Substitutions in a minibinder against an SbsA Ig-like domain

The target was the SbsA Ig-like domain-containing protein of a Chloroflexota bacterium.

Target sequence: MLLGHGPTVLSFDVVPTAPGYQVRVKFDADLRPETVTTDTIKVRDSDGKLVISQIAFDPDNHTATLTLTLRPGSTYQLVVTTGVTDVNGVTMADEYHASLVISG

Starting minibinder: EEEEEEELEFFLSLLKQYLDPEIVEKIREAVREFIKDRKPERAEKELPNGIRIIIERAEEDDRPIVKIRVEIPRPGTPIHFVGEFKEPKE

In silico complex, binder last:
């Protein structure tokens, strides 16, 4: 475990929406909005291919919301890269990785 | 309607929660104009009320895509919407 000065992921959840899903990623700090993009927060399928997504970042809630199509019964990987940067210009210390298991 | 527009319409529907329909239509027109003119790799446009659109071409897994960023100014930190959709073929 590293102690870092940059932002960290506090939690995420996956919420079904018709016809897809939202993956909501909450951070512990104010982020520079321009660093919250489809290049810095990604979801990849089991073959490693990027899942196309739409991202909205709410600076008041420190939450990035991804809207995307995920298949029930499948597993995906959420990756939050070190490109994500807080308002003080400090990047994440390490990449954040999590498995997204979509119930069938 | 054409199925190739479904991704764009989904993105625009998210914006309608924050923007007047007139502004959403200007964004639609800007995206369609960008797609129709296949030469530019990137375009920026400023709309009324300081709203900015950045549109660019990219490739993902050897498939052409269009990326869009909509920046909505607010007191404090602006709201950003970032989307991707497949570029329609010919």
């Amino acid at each position: 475990m590293l102690l870092g000065h940059g932002p960290t992921v506090l939690s995420f959840d996956v919420v079904p929406t018709a016809p897809g899903y939202q993956v909501r990623v909450k951070f512990d700090a104010d982020l520079r909005p321009e660093t919250v993009t489809t290049d810095t927060i990604k979801v990849r399928d089991s073959d490693g291919k990027l899942v196309i997504s739409q991202i909205a970042f709410d600076p008041d809630n420190h939450t990035a919301t991804l809207t995307l199509t995920l298949r029930p019964g499948s597993t995906y990987q959420l990756v939050v890269t070190t490109g994500v940067t807080d308002v003080n210009g400090v990047t994440m210390a390490d990449e954040y990785h999590a498995s997204l298991v979509i119930s069938g | 309607e054409e199925e190739e527009e479904e991704e764009l319409e989904f993105f625009l529907s998210l914006l309608k929660q924050y923007l007047d329909p007139e502004i959403v239509e200007k964004i639609r027109e800007a995206v369609r104009e960008f797609i129709k003119d296949r030469k530019p790799e990137r375009a920026e446009k400023e709309l009324p009320n300081g709203i900015r659109i950045i549109i660019e071409r990219a490739e993902e897994d050897d498939r052409p895509i269009v990326k869009i960023r909509v920046e909505i100014p607010r007191p404090g930190t602006p709201i950003h919407f970032v989307g991707e959709f497949k570029e329609p073929k010919e």

All structures and effects described here came from computation, and none was measured by experiment.

1. Binding was examined with methionine in place of the binder's Leu14, and the result was a predicted gain over the starting design. Both side chains packed from the first helix against target Gln54. Elsewhere, binder Glu7 came to rest on target Ile52, and binder Val82 on target Ile55. The longer, more flexible methionine may have let the surfaces settle together, and this design became the running best.

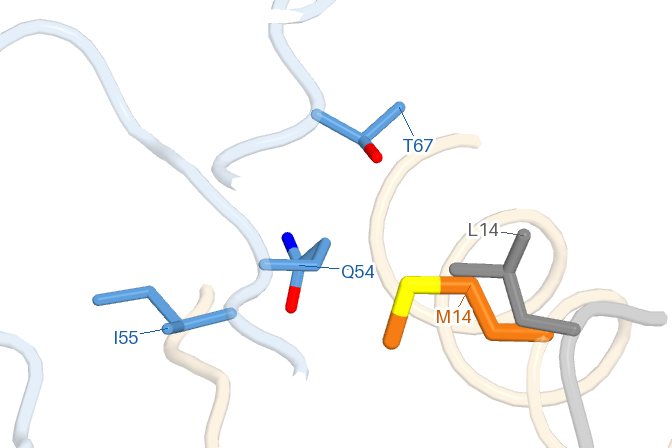
Methionine in place of binder Leu14 near Gln54, Ile55 and Thr67, with the old side chain gray, the new one orange and target residues blue. Only one of the repeated predictions is pictured each time, with dashes for its possible hydrogen bonds; the text follows the consensus of the predictions, so the two can differ.

2. Assessed with isoleucine in place of Lys67 and leucine in place of Phe81, the binder fell far below the running best in predicted binding. Lys67, on the third strand, had formed a salt bridge with target Asp39, and Phe81, on the fourth, had lain against target Ala56. No reliable bound arrangement emerged, and this design alone could not apportion the loss between the substitutions.

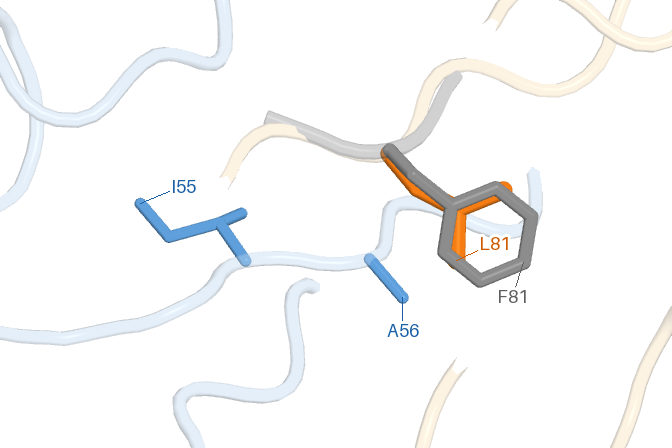
Leucine in place of binder Phe81, with target Ile55 and Ala56.

3. When isoleucine alone was put in place of Lys67, the binder was expected to bind worse. Isoleucine could not pair with target Asp39 and found no lasting contact, while binder Val82 lost its packing on target Ile55. The salt bridge therefore seemed useful. Since the loss was smaller than in the previous design, Leu81 had probably added to the damage there.

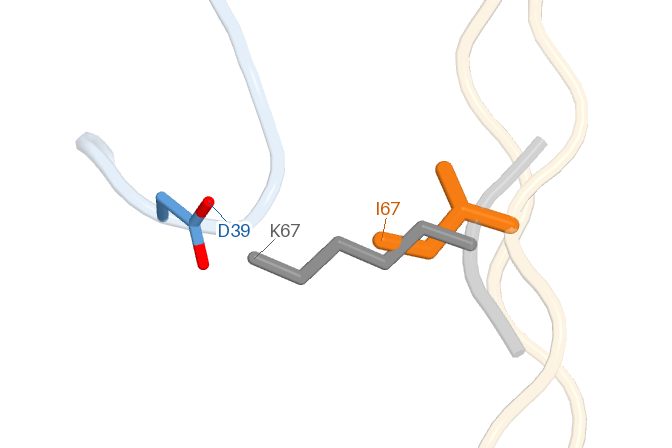
Isoleucine in place of binder Lys67, with target Asp39.

4. With tyrosine in place of His80, the modelled affinity rose above the running best. Both residues, on the fourth strand, packed against target Pro33 and Glu34 and made a backbone hydrogen bond with target Phe57. The unchanged contacts did not explain the gain, although a larger aromatic ring may cover proline more effectively. Tyr80 was carried forward.

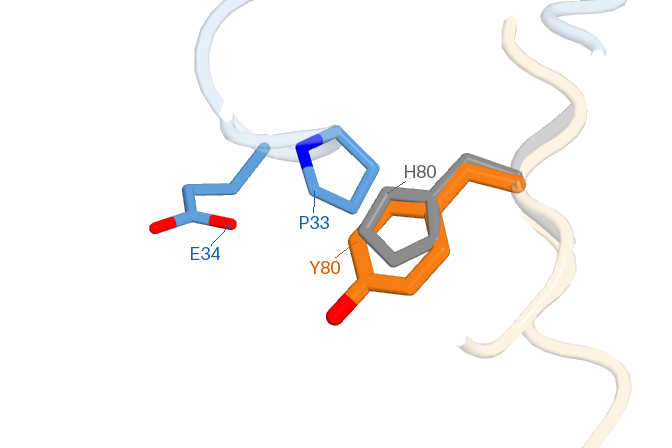
Tyrosine in place of binder His80, with target Pro33 and Glu34.

5. Serine in place of Arg63, examined together with histidine in place of Tyr80, gave a predicted loss relative to the running best. Arg63, on the third strand, had only grazed target Leu50 and Ile52, and serine made no persistent contact. His80 kept target Pro33 and the backbone bond to Phe57 but lost Glu34, and binder Lys86 left target Ile52. Reversing the preceding gain probably contributed, though the serine's share was unknown.

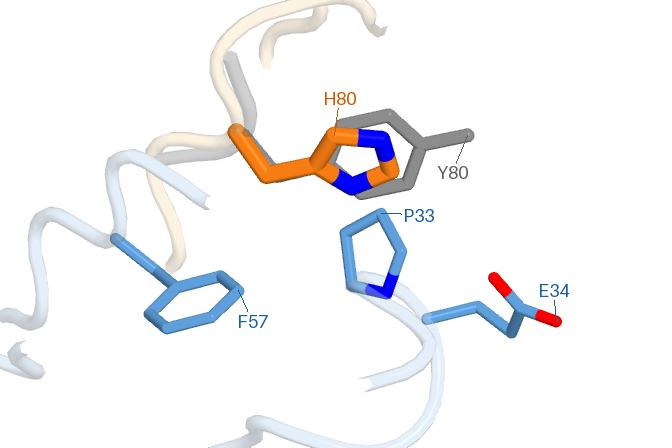
Histidine in place of binder Tyr80, with target Pro33, Glu34 and Phe57.

6. Assessed with methionine in place of Arg74, the binder underperformed the running best in the predictions. From its loop, the arginine had formed a salt bridge with target Asp60. Methionine, long but uncharged, held no steady contact, suggesting that this acidic site called for a positive partner.

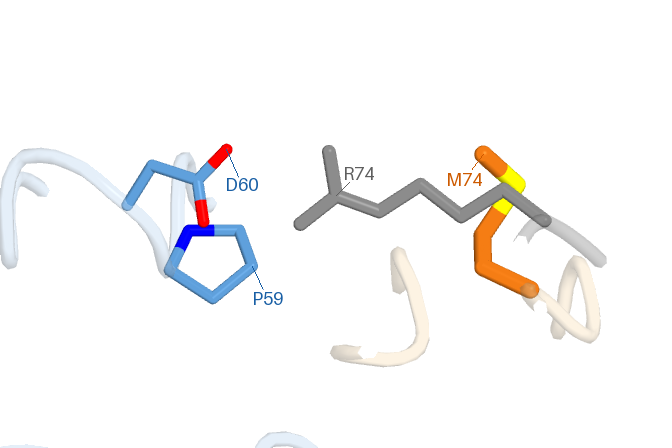
Methionine in place of binder Arg74, with target Pro59 and Asp60.

7. If glutamine stood in place of Asp61, the binder was predicted to bind worse. This loop aspartate had paired with target Arg44, whereas the neutral amide merely brushed target Arg44 and Leu50. Packing also lapsed between binder Phe10 and target Leu68, and between binder Val82 and target Ile55. Polarity without charge was apparently insufficient.

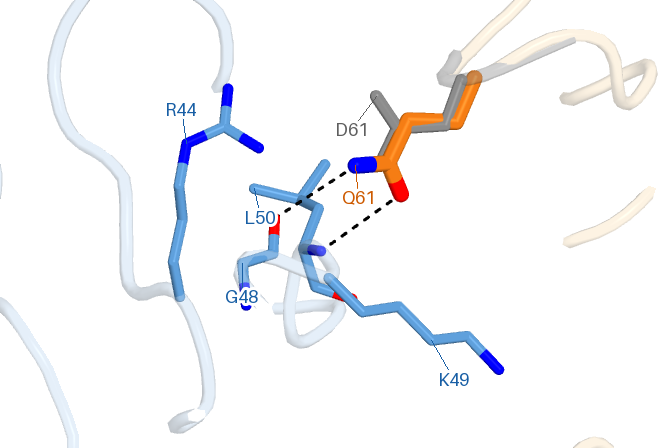
Glutamine in place of binder Asp61, with target Arg44, Gly48, Lys49 and Leu50.

8. With glutamine in place of Phe10 and glutamate in place of Asp61, the computed affinity climbed above the running best. On the first helix, Phe10 had packed against target Pro19, Thr67 and Leu68; glutamine kept Thr67 and added a hydrogen bond to Thr69. Glu61 preserved the salt bridge with target Arg44. Elsewhere, binder Arg69 hydrogen-bonded to the backbone of target Pro33 and binder Thr77 to target Asp60, while binder Tyr80 gained packing on target Phe57. An amide may suit the threonine-rich surface, but neither substitution could be credited alone. Both were retained.

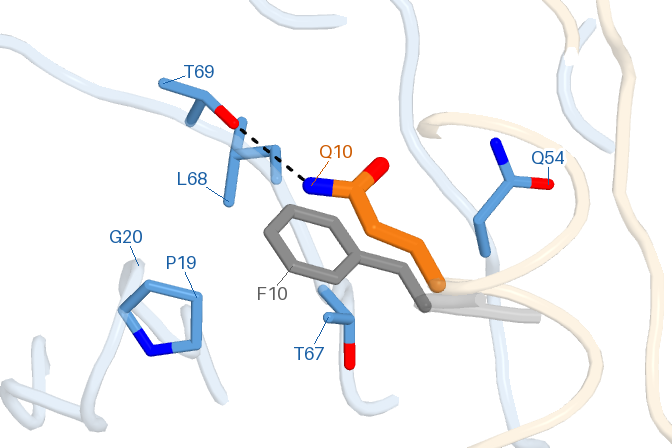
Glutamine in place of binder Phe10, with target Pro19, Gly20, Gln54, Thr67, Leu68 and Thr69.

9. Binding was examined with isoleucine in place of Glu61 and tyrosine in place of Arg74, and the result was a large predicted loss. Glu61 had paired with target Arg44, and Arg74 with target Asp58 and Asp60. Without these charges, the complex could not be modelled with confidence. Removing either loop charge had already been unfavorable, so the two losses may have compounded.

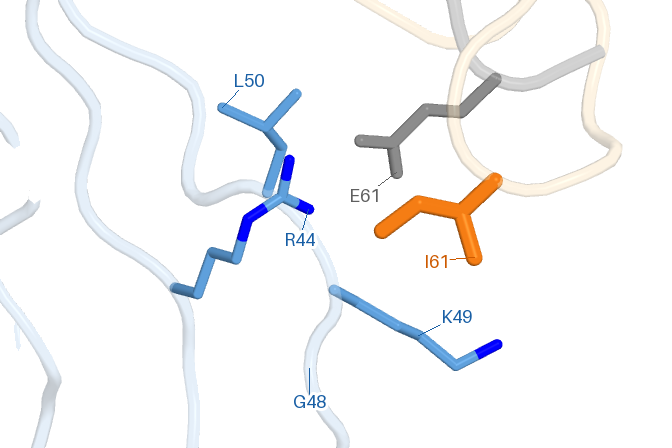
Isoleucine in place of binder Glu61, with target Arg44, Gly48, Lys49 and Leu50.

10. Assessed with valine in place of Ile54 and leucine in place of Phe85, the binder outperformed the running best in predicted binding. Neither position, on the second and fourth strands respectively, touched the target consistently before or after. However, binder Gln10 gained packing on target Leu68 and binder Met14 on target Ala56, while binder Arg69 lost its bond to target Pro33. The smaller side chains may have adjusted how the helix sat against the binder's own sheet. Both were carried forward, their separate effects unresolved.

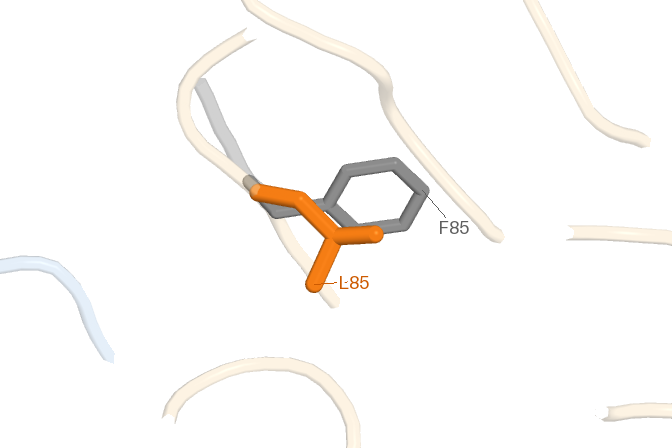
Leucine in place of binder Phe85, with no target residue near enough to be drawn.

11. When tyrosine was put in place of Arg63, the binder was expected to bind about equally well. By this stage the arginine had no stable contact with the target, and tyrosine made none either, which probably explained the indifference. The running best kept Arg63.

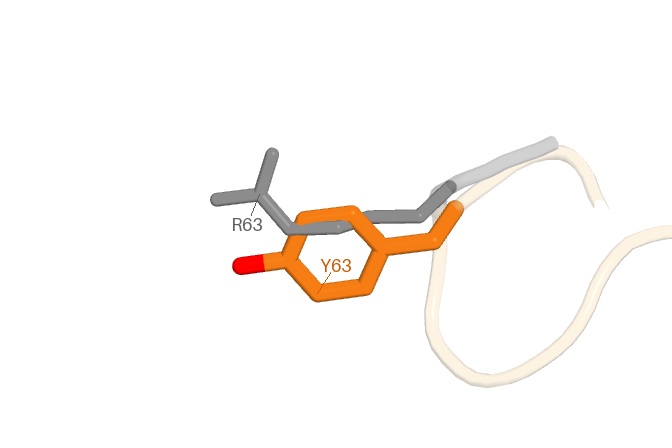
Tyrosine in place of binder Arg63, with no target residue within drawing distance.

12. With leucine in place of Phe11, the modelled affinity stayed roughly level with the running best. Both helix residues packed against target Gln54, so an aromatic ring seemed dispensable. Binder Gln10 lost its contact with target Leu68, while binder Glu84 moved away from the like charge of target Asp39. The substitution was not adopted.

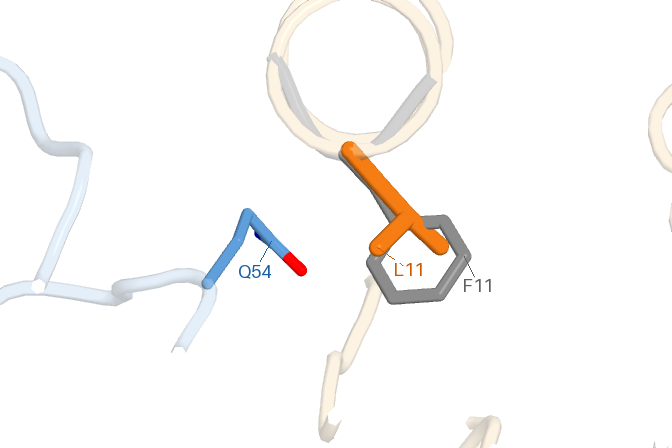
Leucine in place of binder Phe11, with target Gln54.

13. Isoleucine in place of Glu7 was examined next, and the prediction was near parity with the running best. Either side chain packed from the first helix against target Ile52, so greater hydrophobicity brought no evident benefit. Binder Gln10 exchanged target Leu68 for packing and a hydrogen bond with target Gln54, and binder Glu84 drew away from target Thr38 and Asp39. These shifts may have balanced, and Glu7 remained.

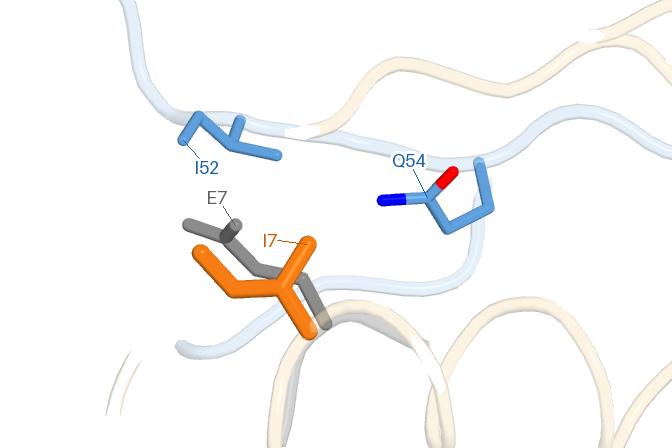
Isoleucine in place of binder Glu7, with target Ile52 and Gln54.

14. Assessed with tyrosine in place of Phe81 and leucine in place of Glu84, the binder was predicted to perform much like the running best. Tyr81 still lay on target Ala56. Leu84 kept the packing on target Thr38 and Ile52 and the backbone bond to Gln54, shedding both a hydrogen bond to Thr38 and an unfavorable approach to Asp39. Binder Tyr18 reached target Ala56, and binder Gln10 again shifted from target Leu68 to Gln54, but binder Arg74 lost target Asp58 and binder Thr77 its bond to target Asp60. Gains and losses perhaps cancelled, and neither substitution was kept.

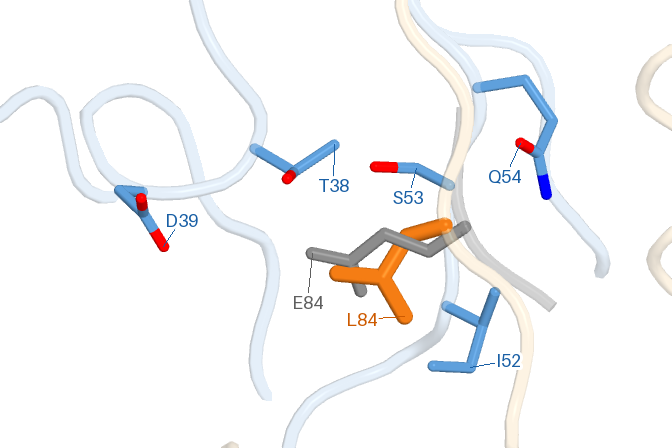
Leucine in place of binder Glu84, with target Thr38, Asp39, Ile52, Ser53 and Gln54.

15. If arginine stood in place of Glu60, the binder was expected to bind about as well as before. On the second strand, the glutamate had packed against target Leu50 while lying near the like-charged Asp39. Arginine kept Leu50, formed a salt bridge with Asp39, and packed and hydrogen-bonded with target Thr38. These apparently favorable contacts did not explain the level result, although binder Lys67 already supplied a partner for Asp39. Glu60 was retained.

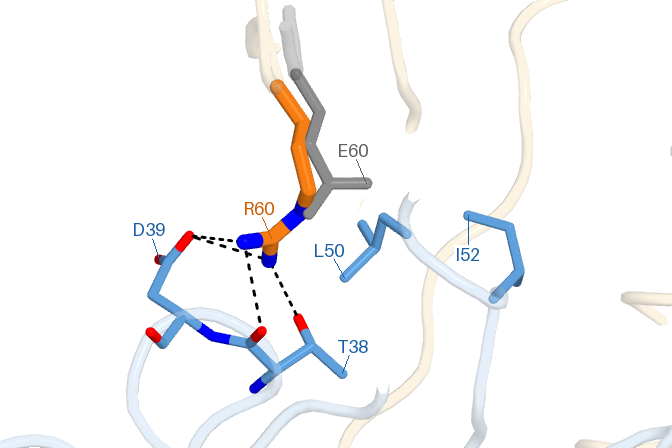
Arginine in place of binder Glu60, with target Thr38, Asp39, Leu50 and Ile52.

16. With aspartate in place of Glu60 and glycine in place of Glu61, the computed affinity sank below the running best. The shorter Asp60 of the binder scarcely reached target Leu50, and glycine gave up the salt bridge with target Arg44. The missing charge was a plausible cause, as with glutamine at position 61, but poorer packing or a looser loop could also have contributed.

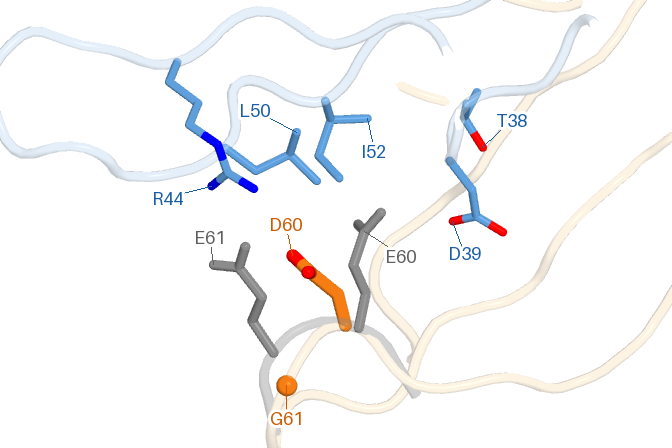
Aspartate and glycine in place of binder Glu60 and Glu61, with target Thr38, Asp39, Arg44, Leu50 and Ile52.

17. Binding was examined with tyrosine in place of Gly83, and the result was a large predicted loss relative to the running best. The glycine lay in the fourth strand, in marginal contact with target Ser53 and Gln54, between binder residues that hydrogen-bonded to the target. With tyrosine, no dependable complex was obtained. The bulky ring probably found no room and disturbed the strand pairing.

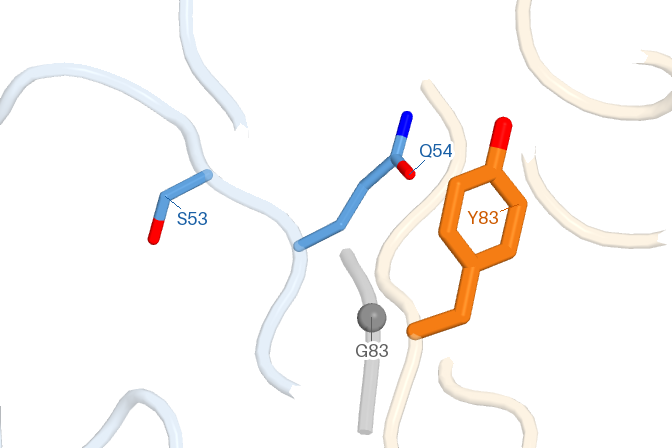
Tyrosine in place of binder Gly83, with target Ser53 and Gln54.

The best design overall was the tenth, which carried Gln10, Met14, Val54, Glu61, Tyr80 and Leu85. Its interface was modelled with confidence, and its predicted binding was far better than that of the starting design.

Final sequence: EEEEEEELEQFLSMLKQYLDPEIVEKIREAVREFIKDRKPERAEKELPNGIRIVIERAEEEDRPIVKIRVEIPRPGTPIYFVGELKEPKE

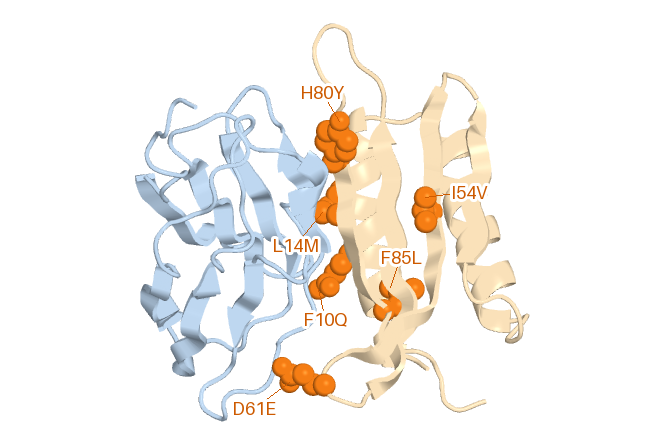
The final complex, with the target pale blue, the binder pale orange and side chains differing from the start shown as orange spheres.

Taken together, the predictions favored a binder whose fourth strand paired with the target's, through backbone hydrogen bonds from binder positions 80, 82 and 84 to target Phe57, Ile55 and Gln54. Along that strand they favored tyrosine at 80 over target Pro33, an aromatic residue at 81 against target Ala56, and glycine at 83. On the helix, they preferred methionine at 14, spanning target Gln54 to Ala56 and Thr67. Glutamine at 10, beside target Thr67 and Thr69, was supported only jointly with Glu61, and the smaller residues at 54 and 85 only as a pair.

Around this core, the predictions favored an acid at binder position 61 for target Arg44, lysine at 67 for target Asp39, and arginine at 74 for target Asp58 and Asp60. Binder positions 7, 11, 60, 63 and 84 each tolerated an alternative without clear gain. The changes to avoid, by these predictions, were neutralizing any of those charged anchors, placing bulk at 83 and, less certainly, giving up the ring at 81.